Interviewer: A phenylalanine in a loop sits at the centre of this site, on an endonuclease domain-containing protein from Micrococcaceae. The binder is a nanobody, and both chains are numbered sequentially.

Target: MLDRHKGTPGIRRARLALEQARVGADSAPETRLRLALERAGLPEPELNQPTELGFGVVREPDLGYREQRVAVEYEGEGHSEPAQIVRDIEREEDYSRAGWHLVRISKRHMGNDARSAVSKVLAAMQERGWTPK

Starting nanobody: QVQLVESGGGLVQAGGSLRLSCAASGSISGRLGWGWYRQAPGKQRELVAAIYNNGVIKYADSVKGRFTISRDNAKNTVYLQMNSLKPGDTAVYYCNLRQYRGGEYEAYWGQGTQVTVSS

Co-folded model of the target and the binder:
């Protein structure tokens, strides 16, 4: 549940700082990624929200920026099986046809406080017209 | 708001053809695409064909090779050319427009037009 309607800048920054103090290296990668994105100045993303991609297709990305139509999914241990490759292609096609950009983040993007992952998401957001405040 | 009006339905003999039209009015963003759905008595509504704004087209297996979806963006109109009609194509056909206005997902439906295929 995202509290988009109640945050003021000071309250949001205080909440973020408290979360960062609590999150350790053992936290779920998606949580570490979310906090890294917010530390970098990106907006608070929506979490696991159903996202309509048209004509009966709905996906639930790990993180989403609905206004820019950027979806972010953390991909667990890599699977090179043919069936998984087909599903990955279909997923990307679903997003692309609906005008969404899917950013796929793997374990190797999470090093150095998720620096590479943040860079990938930031690039997608800026391509979609988002600018830092 | 978007309003959709279908036309072109009717009674036709098996093997015949019909062309459905659907015209949209109102605030069209153009960010997703058009669809045709159908619903026969006692059955769930099913997607027949879709044309996305990027030009990708999808068909239900049951109509591939017989139906052709197309659009005229200048008239905000989508068409469904239905050839080699079969009694199993008898249904109410609905046009559908899906769009994103910014981050808001919108879906609009027409009132439907009856297609009846007699043997």
């Amino acid at each position: 549940m995202l509290d988009r309607h109640k945050g003021t800048p000071g309250i949001r920054r205080a909440r973020l700082a408290l979360e960062q103090a609590r999150v350790g290296a053992d936290s779920a990668p998606e949580t570490r990624l979310r906090l890294a994105l917010e530390r970098a100045g990106l907006p608070e993303p929506e979490l696991n929200q159903p996202t309509e991609l048209g004509f009966g297709v709905v996906r639930e990305p790990d993180l989403g920026y609905r206004e820019q139509r950027v979806a972010v999914e953390y991909e667990g241990e890599g699977h090179s099986e043919p069936a998984q490759i087909v599903r990955d292609i279909e997923r990307e096609e679903d997003y692309s046809r609906a005008g969404w950009h899917l950013v796929r983040i793997s374990k190797r993007h999470m090093g150095n406080d998720a620096r590479s992952a943040v860079s990938k998401v930031l690039a997608a957001m800026q391509e979609r017209g988002w600018t830092p405040k | 708001q978007v309003q959709l009006v279908e036309s072109g339905g009717g009674l036709v003999q098996a093997g015949g053809s019909l062309r459905l039209s659907c015209a949209a009015s109102g605030s069209i963003s153009g960010r997703l695409g058009w669809g045709w759905y159908r619903q026969a008595p006692g059955k769930q509504r099913e997607l027949v064909a879709a044309i996305y704004n990027n030009g990708v087209i999808k068909y239900a297996d049951s109509v591939k090779g017989r139906f052709t979806i197309s659009r005229d963006n200048a008239k905000n109109t989508v068409y469904l050319q239905m050839n080699s009609l079969k009694p199993g194509d008898t249904a109410v056909y609905y046009c559908n427009l899906r769009q994103y206005r910014g981050g808001e997902y919108e879906a609009y439906w027409g009132q439907g037009t009856q297609v009846t295929v007699s043997s």

How do they meet?

Designer: That phenylalanine, the target's F55, lies against the binder's Y37, L47, A50, Y52 and R98, while CDR3 reaches the target's E52, R69 and W100. All structures and effects here are computed, by comparing predicted interfaces, and none is measured.

Interviewer: Call the best design so far the template. What does Y100F/Y105G do to binding?

Designer: It is predicted to impair it severely. In CDR3, the binder's Y100 hydrogen-bonds to the target's W100 and E52 backbone, while Y105 rests against E52. The replacements remove a hydroxyl and a whole ring, and either loss could explain why no reliable complex emerges.

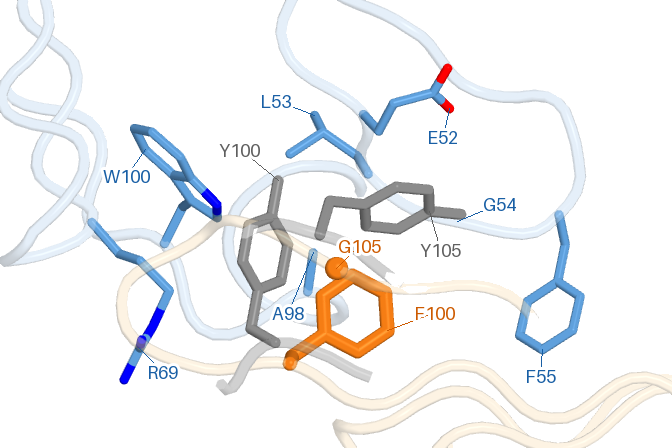
Y100F/Y105G near the target's E52, R69 and W100, with old side chains gray, new ones orange and target residues blue. These views use one predicted model apiece and draw its polar contacts as dashes; some don't hold up in repeat predictions, and the text doesn't count them.

Interviewer: G35M/N96M: tighter, looser or the same?

Designer: Much looser, in the prediction. G35 in CDR1 and N96 in CDR3 only graze the target's F55. Two methionines may crowd the space around its ring.

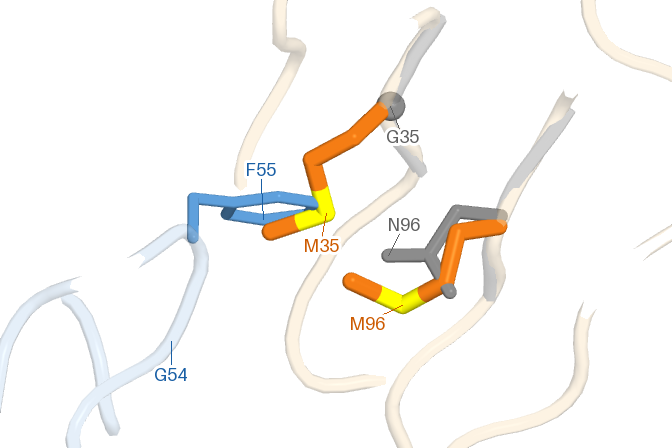
G35M/N96M beside the target's G54 and F55.

Interviewer: Y52F: keep or toss?

Designer: Toss; predicted binding worsens sharply. This CDR2 tyrosine lies against the target's F55 and R97. Phenylalanine keeps the ring, so those contacts don't explain the loss of a dependable pose.

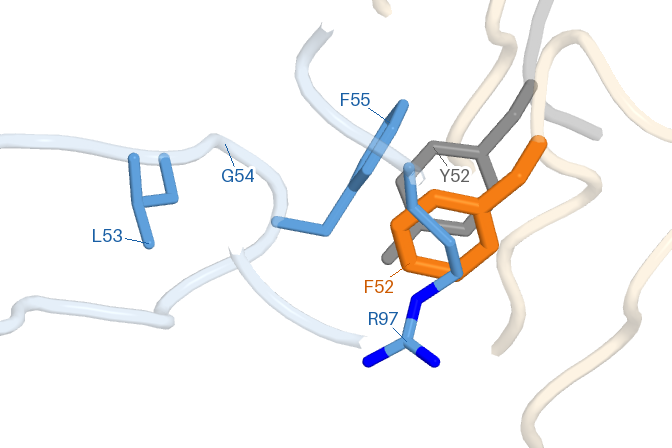
Y52F with the target's F55 and R97.

Interviewer: Which binds more tightly, N54E/G103Y or the template?

Designer: The template, by a wide predicted margin. The binder's N54, in CDR2, brushes the target's R97, and G103, in CDR3, skims R66 and E67. Glutamate might suit an arginine neighbour, but tyrosine could distort a turn that needs glycine. Their effects can't be separated.

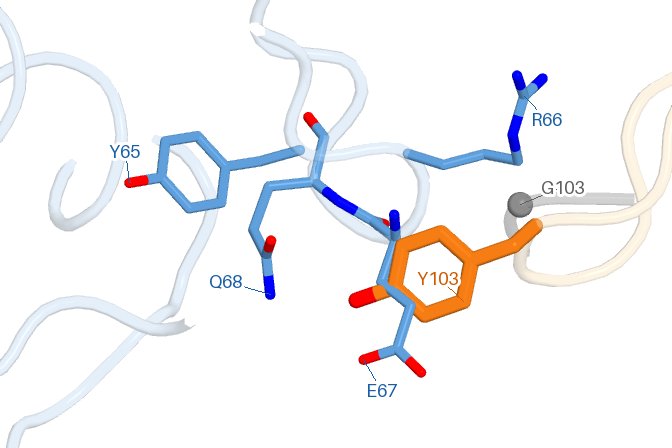
G103Y near the target's R66 and E67.

Interviewer: True or false: N96Y/Y100F changes binding very little.

Designer: False; modelled binding deteriorates badly. The binder again loses the hydroxyl at 100, and gains a large ring where N96 hardly reaches the target's F55. Lost hydrogen bonding or crowding could be responsible.

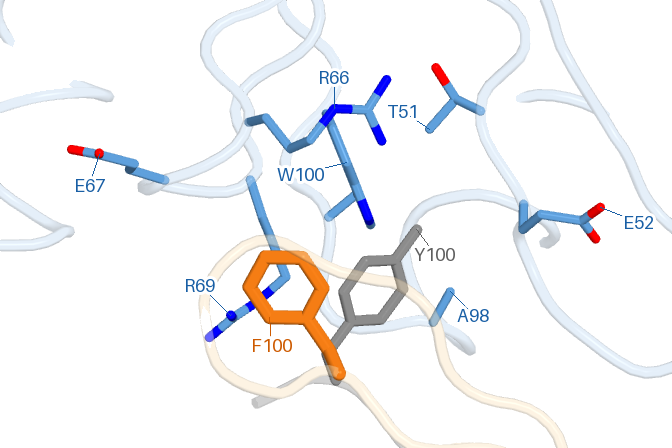
Y100F with the target's E52, R69 and W100.

Interviewer: How does L32H measure up?

Designer: It probably falls far short of the template. This CDR1 leucine nestles against the target's L53 and A98. Histidine is flatter and more polar, so I infer that it suits this greasy patch poorly.

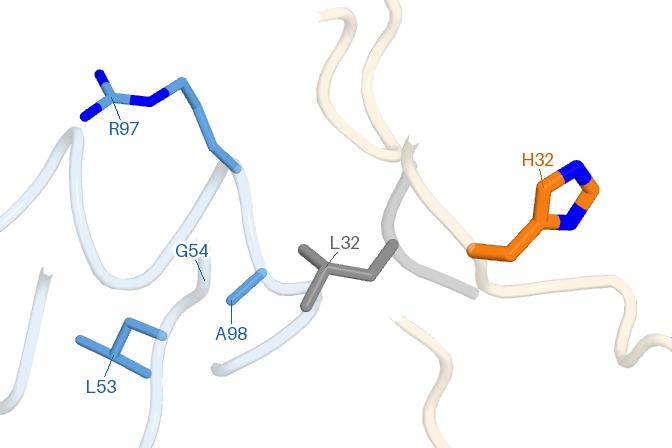
L32H beside the target's L53 and A98.

Interviewer: Explain the effect of G33A/Y105S.

Designer: It is expected to weaken binding greatly. Alanine adds a methyl in CDR1, at the fringe of the target's F55, and serine removes the ring covering the target's E52. The model finds no convincing arrangement, and either could be the cause.

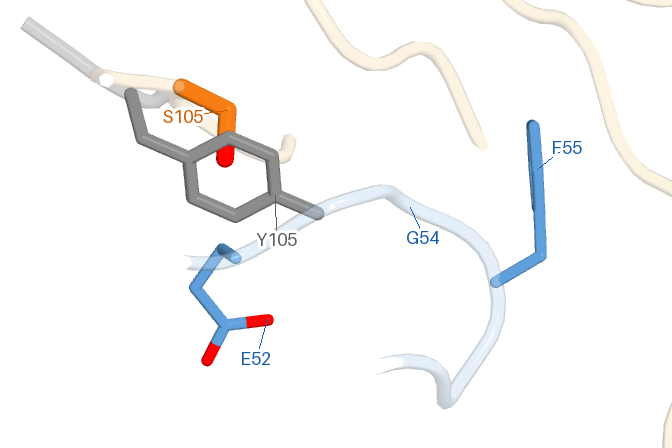
Y105S near the target's E52, G54 and F55.

Interviewer: Your verdict on G102P?

Designer: Far looser, as modelled. The backbone of G102 in CDR3 hydrogen-bonds to the target's R69. Proline restricts the backbone and may force the loop into another shape.

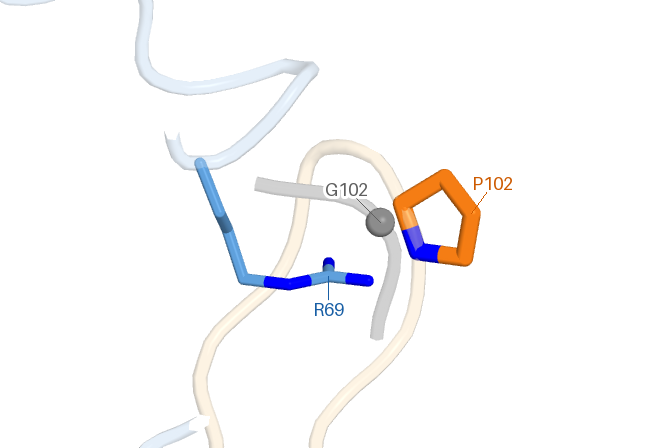
G102P next to the target's R69.

Interviewer: Would you keep R31Y/Y100R?

Designer: No, computed binding drops steeply. Tyrosine at 31 in CDR1 removes a positive charge near the target's R69. But arginine at 100 puts one back, and gives up the ring that fits against the target's R69 and W100, which may outweigh any relief.

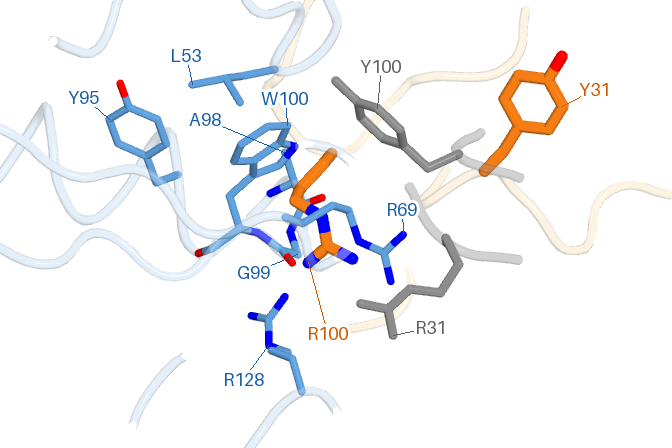
R31Y/Y100R around the target's R69 and W100.

Interviewer: Compare R31H/Y105K with the template.

Designer: The template is predicted to bind much more tightly. Histidine should ease repulsion from the target's R69, and lysine could pair with its E52, yet no credible complex forms. Losing the binder's Y105 ring may matter, though that replacement isn't isolated.

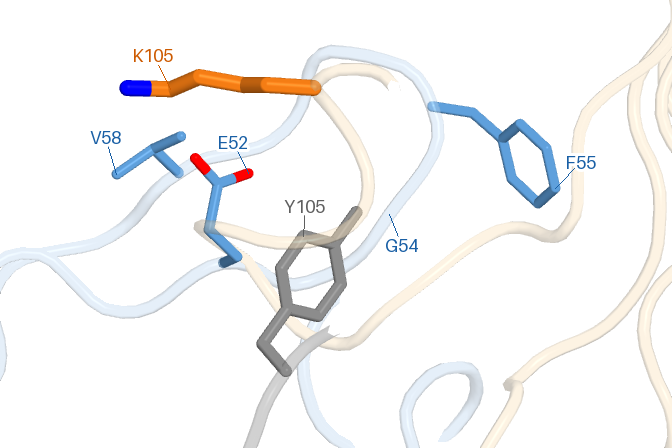
Y105K near the target's E52 and V58.

Interviewer: W34M/I57T makes little difference: true or false?

Designer: False; predicted binding improves, and this becomes the template. Residue 34 in CDR1 only grazes the target's F55 before and after, and 57 in CDR2 has no lasting contact either way. Elsewhere, the binder's L32 adds contact with the target's G54, and K58 trades an unfavourable closeness to the target's R97 for a hydrogen bond to the F55 backbone. The loops may settle differently, but neither replacement can claim the credit alone.

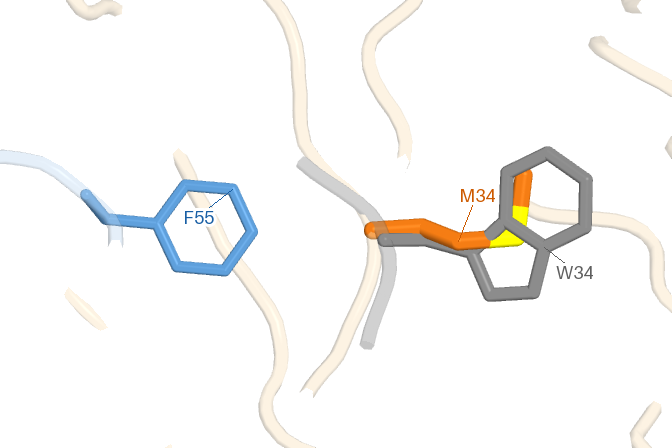
W34M near the target's F55.

Interviewer: Evaluate G35A/G103F on that template.

Designer: It probably does far worse. These binder glycines lightly touch the target, 35 at F55 and 103 at R66 and E67. Added side chains may cost space or backbone freedom.

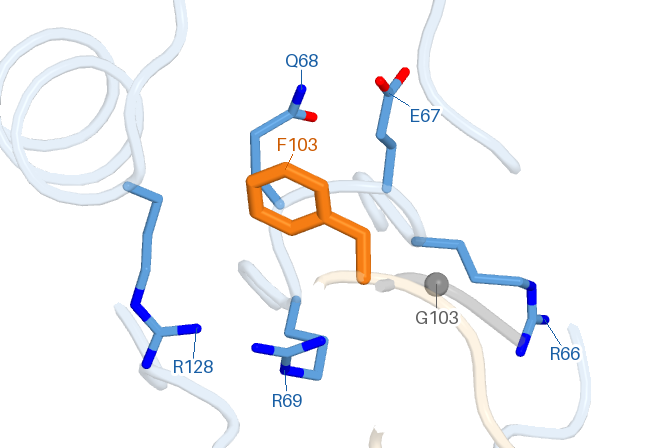
G103F by the target's R66, E67 and R69.

Interviewer: What happens with Y52E/G102M?

Designer: Predicted binding suffers heavily. The binder's Y52 now hydrogen-bonds to the target's G54 backbone as well as touching F55 and R97. Glutamate puts a charge in place of that ring, while methionine may disturb the CDR3 turn by the target's R69.

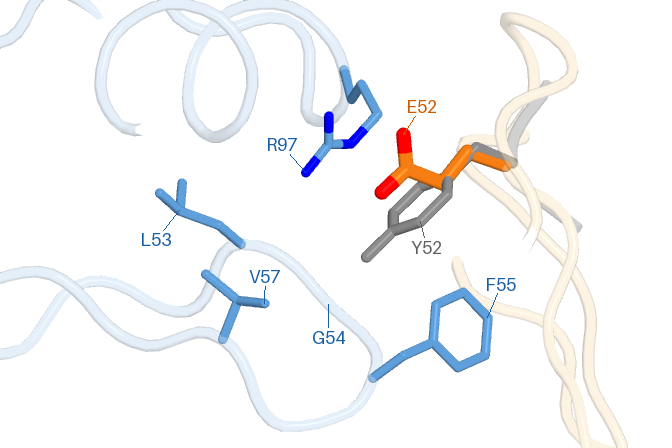
Y52E with the target's G54, F55 and R97.

Interviewer: And Y52F on this template: tighter, looser or the same?

Designer: About the same, by prediction, so the template stays. The hydrogen bond to the target's G54 goes, but the ring still meets F55 and R97. The hydroxyl looks dispensable here, although the same replacement does badly in the starting design, a difference the contacts don't explain.

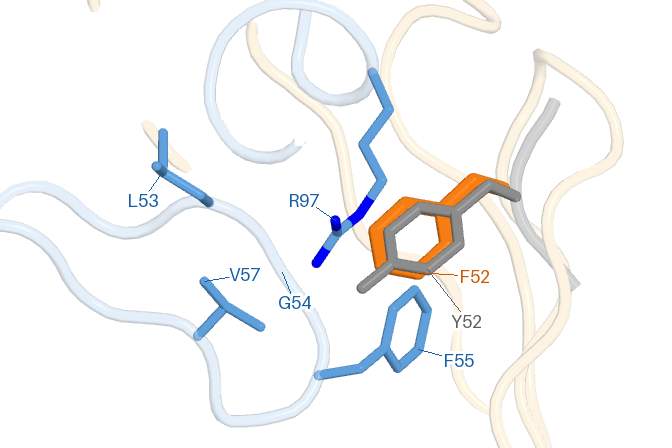
Y52F against the target's G54, F55 and R97.

Interviewer: Keep or toss M34F/G35Y?

Designer: Toss; expected binding is much poorer. Both CDR1 positions sit at the edge of the target's F55, and two adjacent rings may overfill the space. Every variant enlarging the binder's G35 has fared badly, though always alongside another replacement.

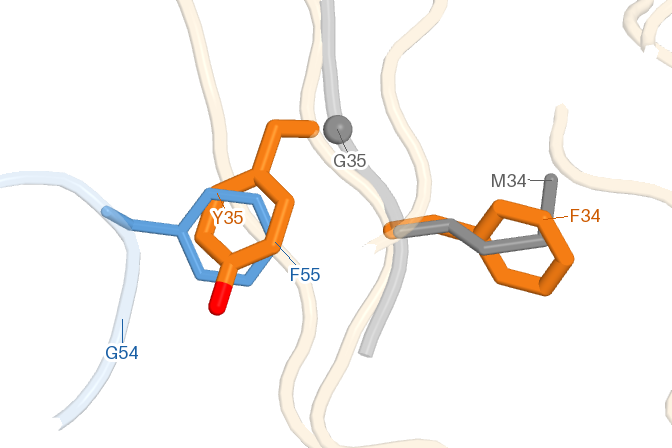
M34F/G35Y beside the target's G54 and F55.

Interviewer: Which holds more tightly now, G102P or the template?

Designer: The template, by far, in the model. The binder's G102 still bonds through its backbone to the target's R69, and proline again leaves no trustworthy pose, consistent with a turn that needs flexibility.

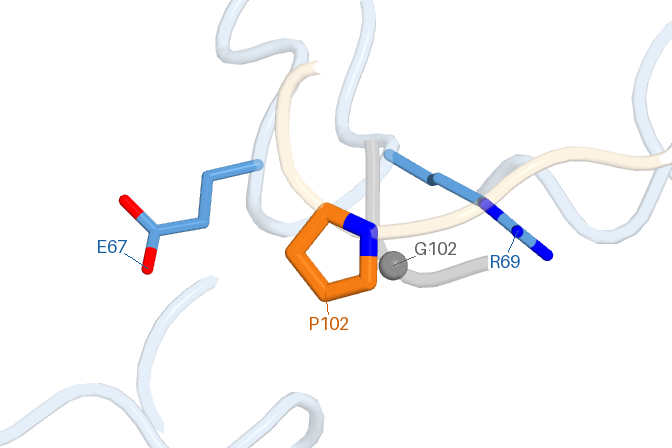
G102P near the target's E67 and R69.

Interviewer: True or false: Y100I/Y105E leaves binding much as it is.

Designer: False; it is predicted to deteriorate greatly. Isoleucine cannot make the side-chain hydrogen bonds of the binder's Y100. Glutamate replaces a ring lying on the target's E52 and G54, and may repel E52.

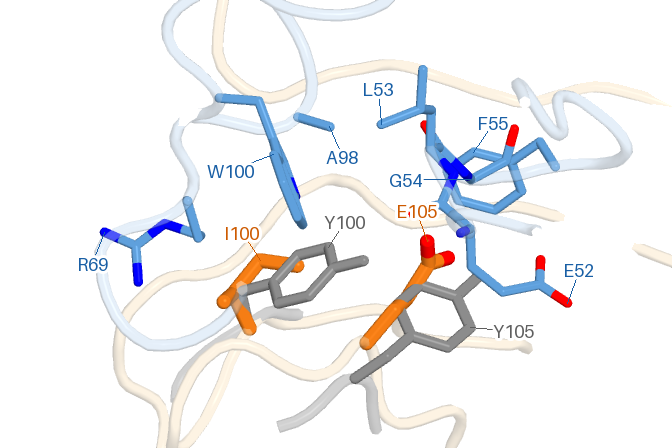
Y100I/Y105E around the target's E52, R69 and W100.

Interviewer: How does R98Q compare?

Designer: It probably outperforms the template by a lot, and it is carried forward. In CDR3, arginine simply lies against the target's F55; glutamine keeps that contact and adds a hydrogen bond to its backbone. The shorter, neutral amide seems to fit better. The bond between the binder's G102 and the target's R69 disappears, so it evidently isn't essential.

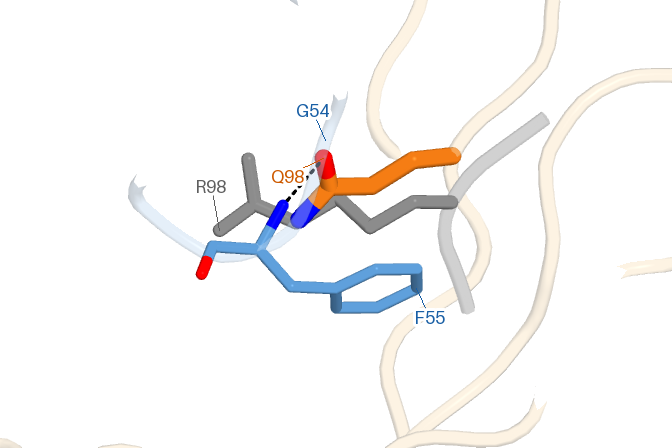
R98Q with the target's G54 and F55.

Interviewer: Which design is best overall?

Designer: W34M/I57T/R98Q, which has a confidently modelled interface and is predicted to bind far better than the start.

Its sequence: QVQLVESGGGLVQAGGSLRLSCAASGSISGRLGMGWYRQAPGKQRELVAAIYNNGVTKYADSVKGRFTISRDNAKNTVYLQMNSLKPGDTAVYYCNLQQYRGGEYEAYWGQGTQVTVSS

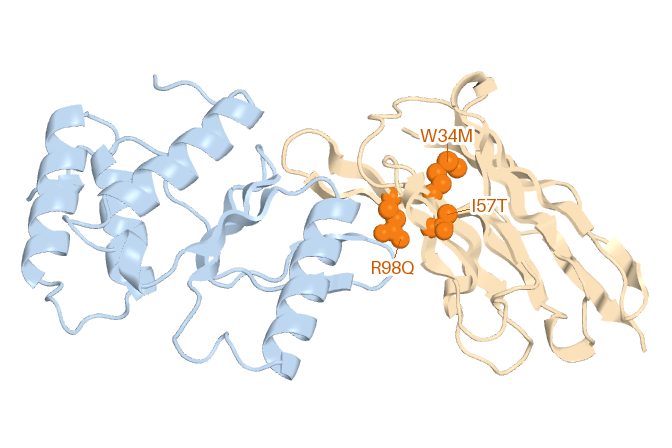
The final complex, with the target pale blue, the binder pale orange and the changed side chains as orange spheres.

Interviewer: So what does this target want from a binder?

Designer: The predictions favor enclosing its F55 with the binder's Y37, L47, A50 and an aromatic ring at 52, while K58 and Q98 hydrogen-bond to the F55 backbone. Binder position 32 suits leucine, against the target's L53 and A98, and M34 with T57 helps as a pair.

They also favor keeping the binder's Y100 against the target's E52, R69 and W100, and Y105 against E52, though both are only replaced in combinations. Avoid histidine at binder position 32 and proline at 102, and be wary of extra bulk at 35, 96 and 103, where the evidence also comes from paired replacements.